Sequence changes in a minibinder against 4-hydroxy-4-methyl-2-oxoglutarate aldolase

The target was a bacterial 4-hydroxy-4-methyl-2-oxoglutarate aldolase, with the sequence: MNFSTADLFDDFDDQLQSCELSFQNFGGVKSFFGQISTIRCHEDNSLICQTLSESGQGKVLVIDGAGSLRRALVGDMIAELARSKDWSGIVVHSAIRDSVAIGNLQIGFKALGTNPRESTKTGSGFRNIPLQVGNICFTPNHWIYCDTDGIEVSPTNLLA

The starting design was a minibinder of 66 residues: SVKEIIEDFRAAIKFHMDYFRENKDKLTEENKEDFFRRLKQAHKNFKKNVKEEKERERRRGGRGRR

Predicted complex (target, then binder):
Amino acid sequence: MNFSTADLFDDFDDQLQSCELSFQNFGGVKSFFGQISTIRCHEDNSLICQTLSESGQGKVLVIDGAGSLRRALVGDMIAELARSKDWSGIVVHSAIRDSVAIGNLQIGFKALGTNPRESTKTGSGFRNIPLQVGNICFTPNHWIYCDTDGIEVSPTNLLA
Amino acid sequence: SVKEIIEDFRAAIKFHMDYFRENKDKLTEENKEDFFRRLKQAHKNFKKNVKEEKERERRRGGRGRR
Repeated sequence: MNFSTADLFDDFDDQLQSCELSFQNFGGVKSFFGQISTIRCHEDNSLICQTLSESGQGKVLVIDGAGSLRRALVGDMIAELARSKDWSGIVVHSAIRDSVAIGNLQIGFKALGTNPRESTKTGSGFRNIPLQVGNICFTPNHWIYCDTDGIEVSPTNLLA
Repeated sequence: SVKEIIEDFRAAIKFHMDYFRENKDKLTEENKEDFFRRLKQAHKNFKKNVKEEKERERRRGGRGRR
């Protein structure tokens, strides 16, 4: 489905919140949307892997690593897993790696930046919680809309 | 290294407990139960990782022991 975050905001201003952080676009799909699934983790990608191994059903996973660029939370293997499980996209409030390979995948992908150093795998973290990032709230099962201009969220599917 | 594994785990625990402490009232009971279950499993994984790394270091370091 084609949409623009600017047009959506023009049409649905009072139902949208716009993220005030600028993320870089890495995936092969530049416009993507879906229901929000969330993770908060610290330099540990075990929970991310477990979550993305589930059927995505067109959802977008929003990962809050607290903006850390010290280690990559997602690389090409995890991104490929997400694509294969029908996730619409991934938004990473931290670093990723394998950016060229990720750019060849048909999945939405935003992150703050890159780091070649991989995260640890202990499995700690929070899943399915509200995330406060970019002065807005990413609420599980609300809706997220992404394109090259930014990220915005709403309680209901505005593209239905 | 064993030292790095221990330091990473300590940092992760502090990070999560600070978040939990600051946001406890915003979490559902399901969120809290899931978090503590995952933390318990992460502690088990940490102990396994330390044991495996000590074995690797022992094999590498045994050549120079006196």

The site consisted mostly of loops, notably target residues T120 to P130, together with R40, C41, H42, L47, A66 and R71. From the binder's first helix, F15, H16, Y19 and F20 presented a largely aromatic face, while E4 and D8 formed salt bridges with target R117 and R71, respectively. The connecting loop contributed L27, and the second helix N31, F35, R38, A42 and N45. All structures and binding outcomes described here were predicted computationally, and none came from an assay. Each variant was built on, and compared with, the best design so far, called the template.

Our model estimated that Y19→H diminished binding. The tyrosine had rested against target R40, F126 and I129, whereas the histidine variant could not be placed reliably. A smaller, more polar ring probably covered this partly hydrophobic patch less well.

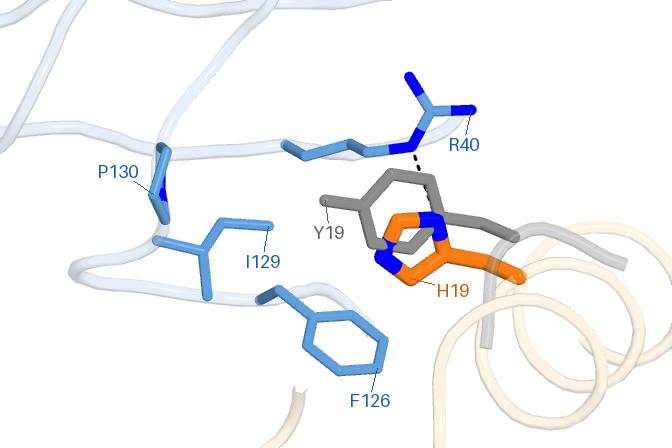
Y19→H beside target R40, F126, I129 and P130, with the old side chain in gray, the new one in orange and target residues in blue. Here and below, any dashes link polar atoms that lie close in one sampled model; some don't hold up in repeat predictions, and the text doesn't count them.

F15→P was flagged for a large predicted loss of affinity. F15 had lain against target R40, C41, H42 and A66, and no dependable binding mode remained. Proline removed the ring and, lacking a backbone amide hydrogen, may also have disrupted the first helix.

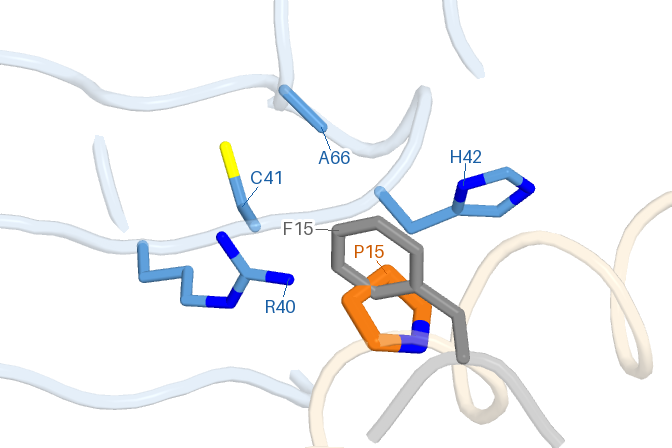
F15→P laid onto the template's pose, near target R40, C41, H42 and A66.

With F15→G, the computed affinity was greatly lowered relative to the template. The binder's position was again uncertain. Glycine offered no side chain to the surface that phenylalanine had covered, and its flexibility may have loosened the helix.

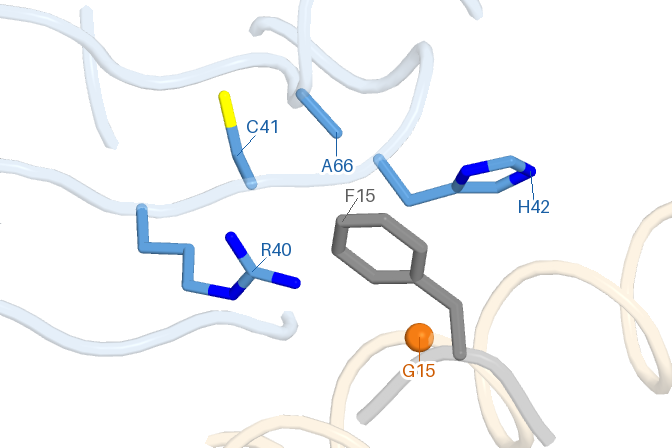
F15→G superimposed on the template's pose, with target R40, C41, H42 and A66.

As modelled, F15→L was a loss for binding, though a milder one than with proline or glycine. Leucine is hydrophobic and suits helices, yet it gave no well-defined complex. This suggested that the patch around target H42 called for the size or flat shape of an aromatic ring.

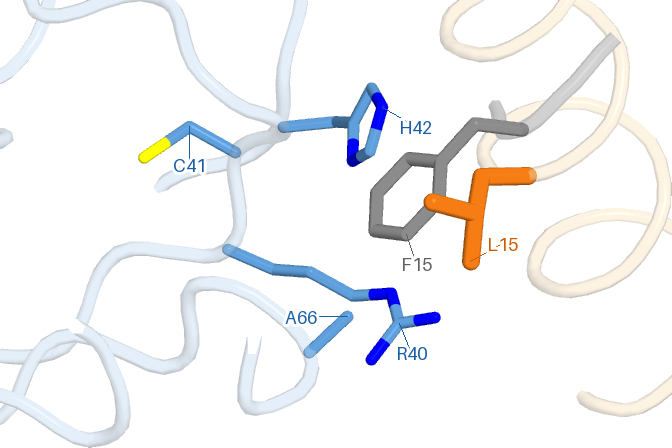
F15→L among target R40, C41, H42 and A66.

D8→Q + H16→A seemed to hurt predicted binding. The pair removed the charge facing target R71 and the ring that had touched target C41, S124 and F126 and hydrogen-bonded to S124. The variant had no convincing placement, and either change could have been responsible.

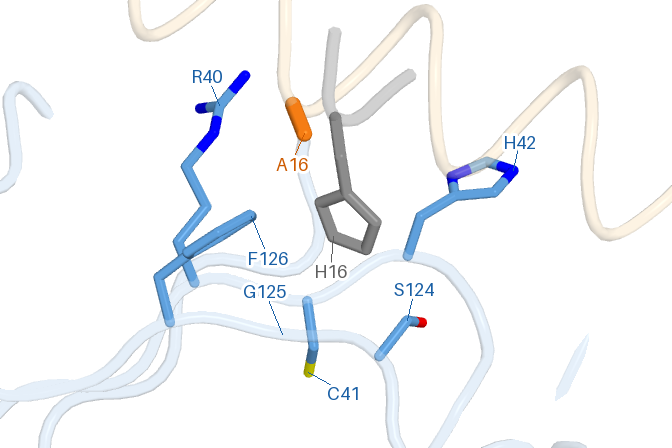
H16→A with target residues including C41, S124 and F126.

D34→W was of interest because it was predicted to impair binding. The aspartate, on the second helix, had only grazed target R127, and the new complex was poorly defined. An acid plausibly suited the neighbourhood of that arginine better than a bulky indole did.

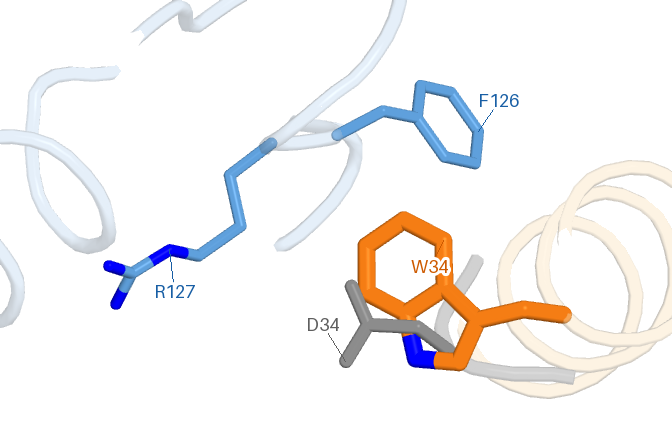
D34→W next to target F126 and R127.

The model estimated that A12→D + H43→F weakened binding. A12 had lightly touched target H42 and S124, while H43 had no consistent partner on the target. Aspartate may have been costly to bury near the interface, but with two changes and no trustworthy pose, the cause stayed open.

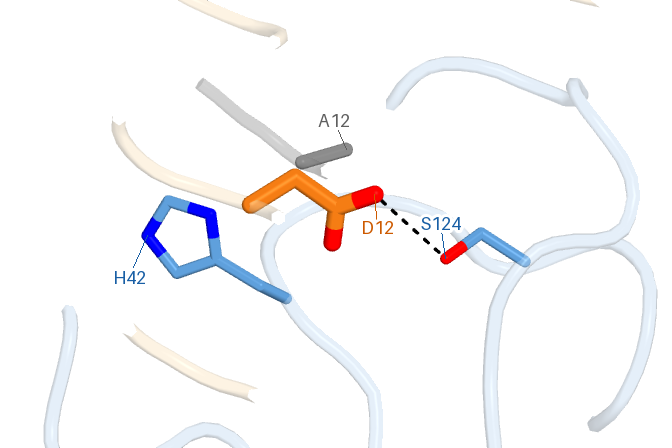
A12→D near target H42 and S124.

The prediction flagged A11→N + F35→Q for a loss of affinity. A11 had only brushed target H42, whereas F35 had joined binder H16, Y19 and F20 around target F126. The variant's placement was unresolved. Putting a polar amide into that aromatic cluster was the likelier cause, although neither change was tested alone.

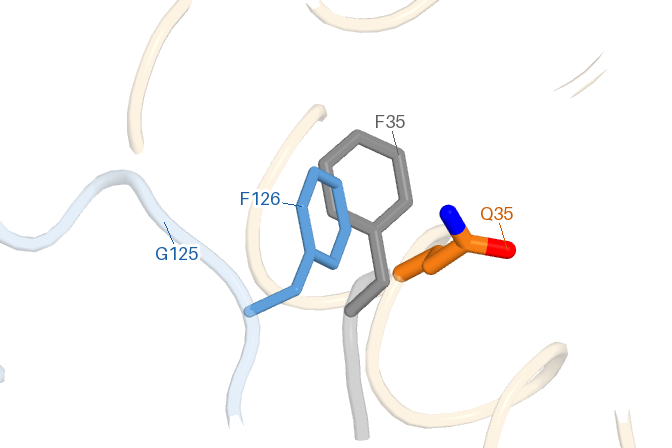
F35→Q beside target G125 and F126.

With R38→V, the expected affinity was neither appreciably raised nor lowered. The arginine had contacted target L47 and hydrogen-bonded to Q50, but lay near the like charge of target R127. Valine instead sat against target G125 and F126, while binder H16 lost contact with target C41, and binder A42 with target S124. New packing and reduced repulsion may have offset the losses. The change was not kept.

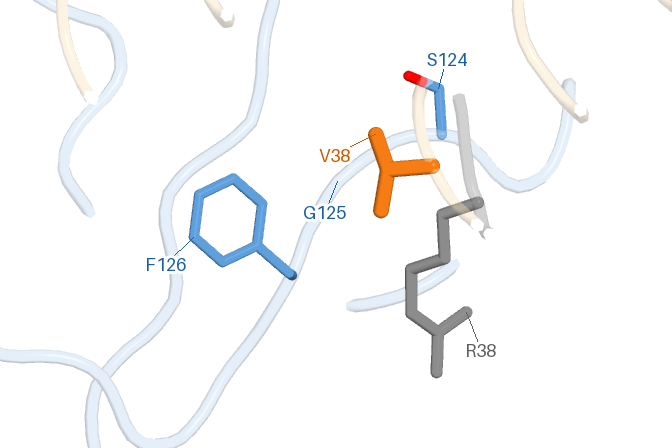
R38→V with the earlier binder laid onto the new pose, near target S124, G125 and F126.

In the model's view, L27→M was a loss for binding. The loop leucine had leaned on target I129, and the methionine variant found no secure position. A branched, less flexible side chain may have fitted this spot better.

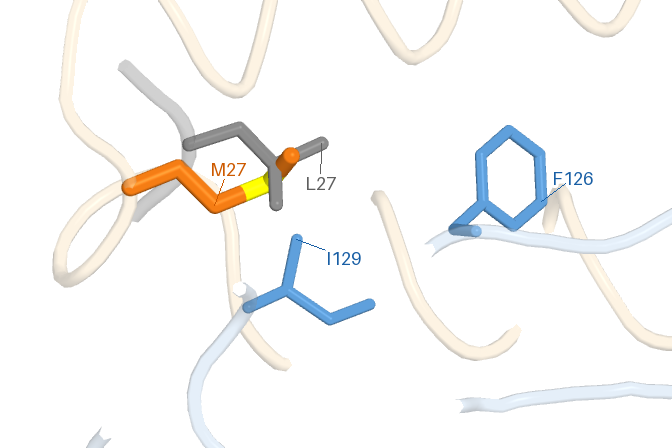
L27→M with target F126 and I129.

R38→P appeared in the calculation to hurt binding. It removed the side chain that had reached target L47 and Q50, and no reliable pose emerged. Since valine had been tolerated here, distortion of the second helix by proline was the more probable explanation.

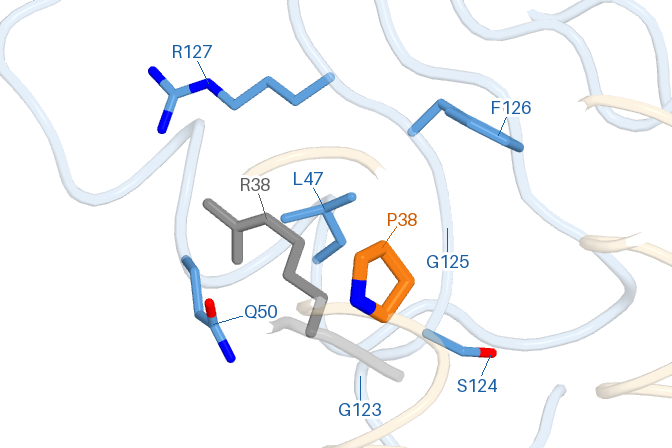
R38→P laid onto the template's pose, with target L47, Q50 and G123 to R127.

F35→Y + Q41→R merited attention because it impaired modelled binding. F35 had pressed on target F126, Q41 had made no lasting contact, and the variant could not be positioned with confidence. The aromatic cluster may have accommodated a hydroxyl poorly, although the added arginine could also have contributed.

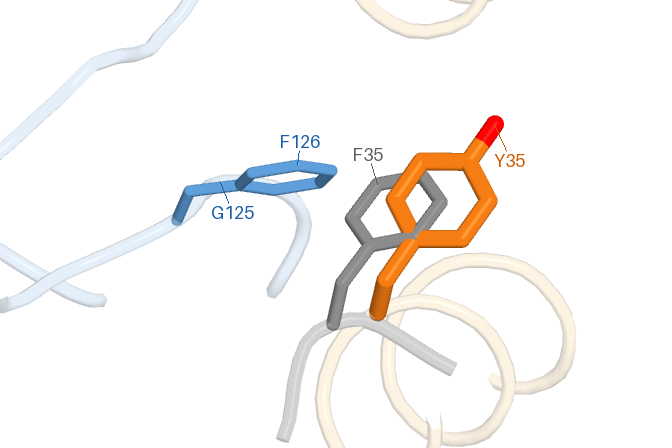
F35→Y alongside target G125 and F126.

Our model estimated that I5→L boosted binding, and this variant replaced the starting design as the template. Neither side chain touched the target consistently, but binder D8 gained a salt bridge with target R70. Leucine favors helices more than isoleucine does, so it may have acted indirectly by steadying the first helix.

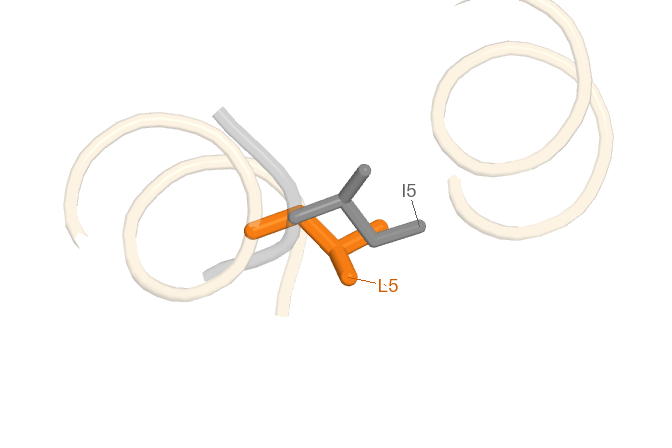
I5→L, with no target residue close enough to be drawn.

R38→N + A42→S was flagged for a predicted drop in affinity. The pair replaced the arginine that met target L47 and Q50 and the alanine that sat on target T122 and S124. The resulting complex was too uncertain to show which change mattered.

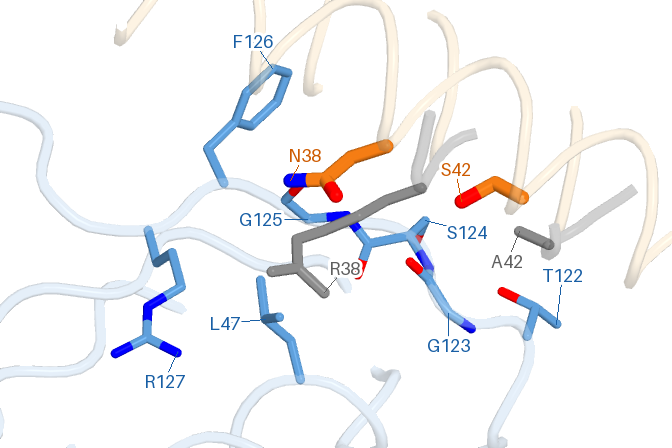
R38→N + A42→S facing target L47 and T122 to R127.

With A42→S alone, the computed affinity was lowered relative to the template. Serine stayed against target T122 and S124 and added a hydrogen bond to T122, while binder Y19 gained one to the backbone of target P130. These gains did not explain the loss, but taking a hydroxyl out of water can cost more than its new hydrogen bond returns.

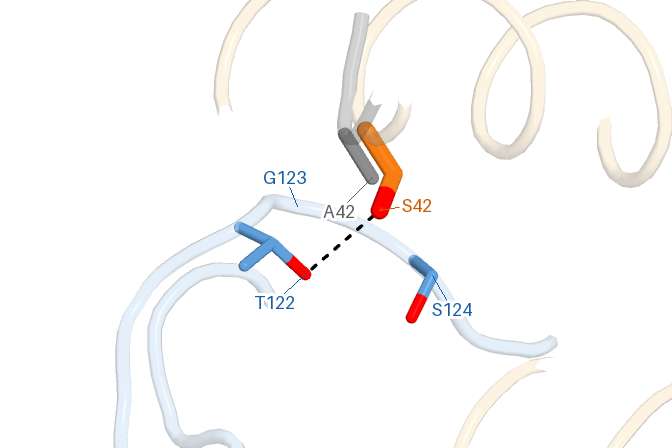
A42→S against target T122, G123 and S124.

As predicted by the model, N49→Q was a loss for binding. Both amides only skimmed target K121 and T122, and binder Y19 again gained a hydrogen bond to the backbone of target P130. The contacts gave no clear reason why the longer side chain fared worse.

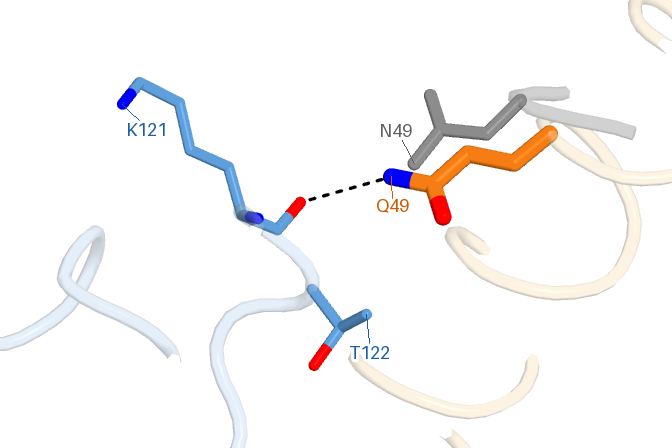
N49→Q near target K121 and T122.

A11→Q seemed to hurt computed binding. Glutamine, like alanine, made only marginal contact with target H42, so the interface offered no evident cause. Together with the earlier variant containing asparagine here, the result hinted at a preference for a small residue.

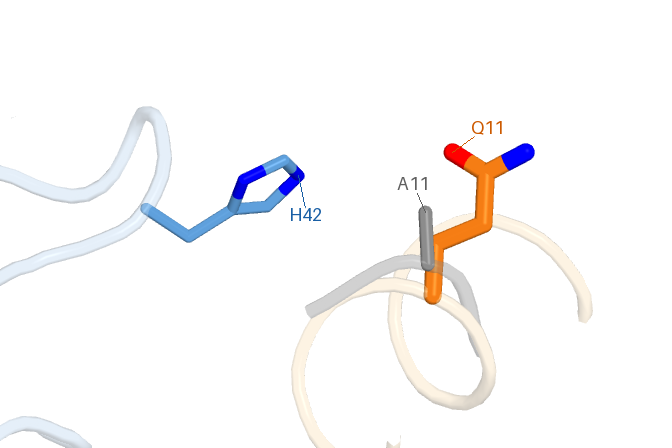
A11→Q beside target H42.

R38→N + F46→L was of interest because it was predicted to improve binding, and both changes joined L5 in the template. N38 gave up the arginine's contacts with target L47 and Q50 but hydrogen-bonded to the backbone of target G125. Binder H16 gained packing against target G125 and F126, as did binder A42 against target G123. L46, like the phenylalanine before it, scarcely reached target T122. A short, neutral residue at 38 may have relieved repulsion from target R127 and let the helix settle onto the loop. However, N38 had also appeared in a losing pair with S42, and neither of the present changes was isolated, so the gain belonged to the pair.

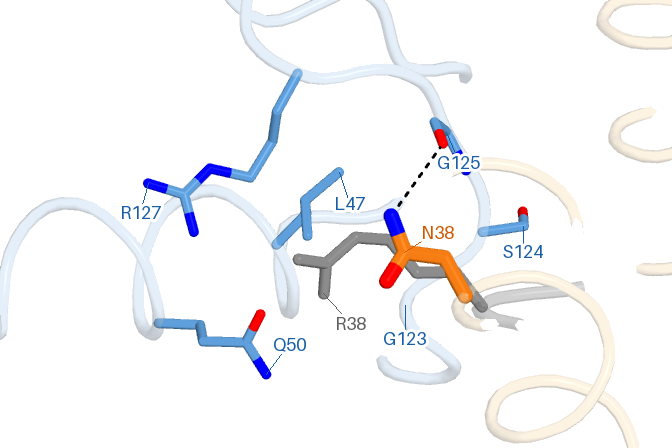
R38→N with target residues including L47, Q50, G125 and R127.

The model estimated that E33→K greatly boosted binding, and the change was carried forward. Neither residue at this second-helix position held a steady contact with the target, although binder N38 now reached target L47. That contact hardly accounted for so large an effect. The charge reversal may have altered electrostatics within the binder or at longer range.

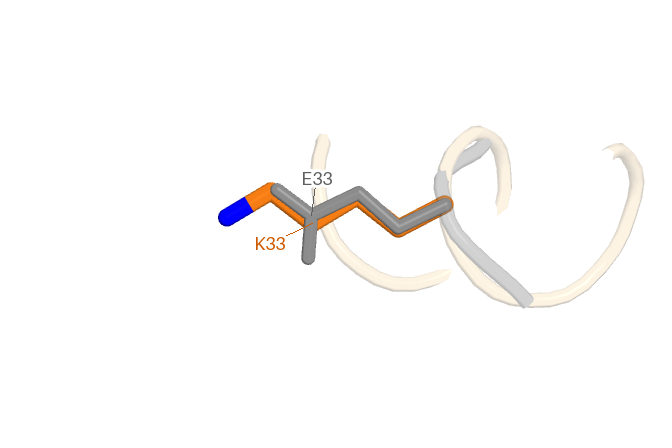
E33→K, with no target residue near enough to be shown.

The best design overall carried I5→L + E33→K + R38→N + F46→L and was predicted to bind far better than the start, with a confidently modelled interface. Its sequence was: SVKELIEDFRAAIKFHMDYFRENKDKLTEENKKDFFRNLKQAHKNLKKNVKEEKERERRRGGRGRR

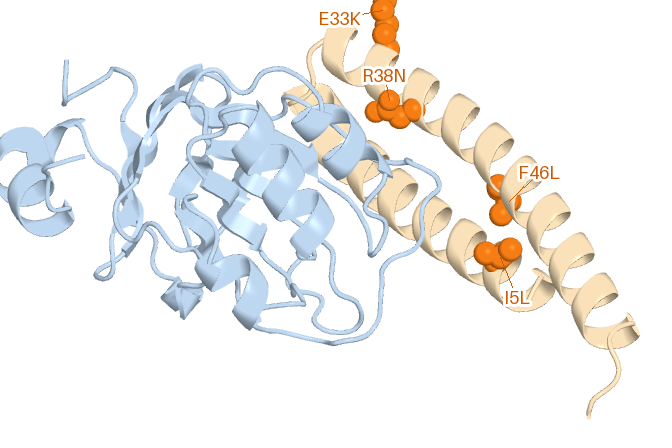
The whole final complex, with the target in pale blue, the binder in pale orange and the side chains that differ from the start as orange spheres.

Taken together, the predictions favored an aromatic and hydrophobic core on the binder. Phenylalanine at 15 covered target R40, H42 and A66, binder H16, Y19, F20 and F35 surrounded target F126, and leucine at 27 met target I129. Around this core, short polar side chains bonded to the backbone of the target's long loop: binder H16 to S124, N31 to N128, N38 to G125, N45 to T122 and N49 to K121. Alanine was preferred to serine at 42, close against that loop, and binder D8 and D34 paired with target R71 and R127. Several of these residues, including F20, N31 and N45, were never varied, so their importance was inferred from structure alone.

Away from direct contact, the predictions favored leucine at 5 and especially lysine at 33, while leucine at 46 was favored in combination with asparagine at 38. They argued against proline in the contacting helices, smaller or more polar replacements in the aromatic core, methionine at 27, and larger side chains at the marginal positions 11, 34 and 49.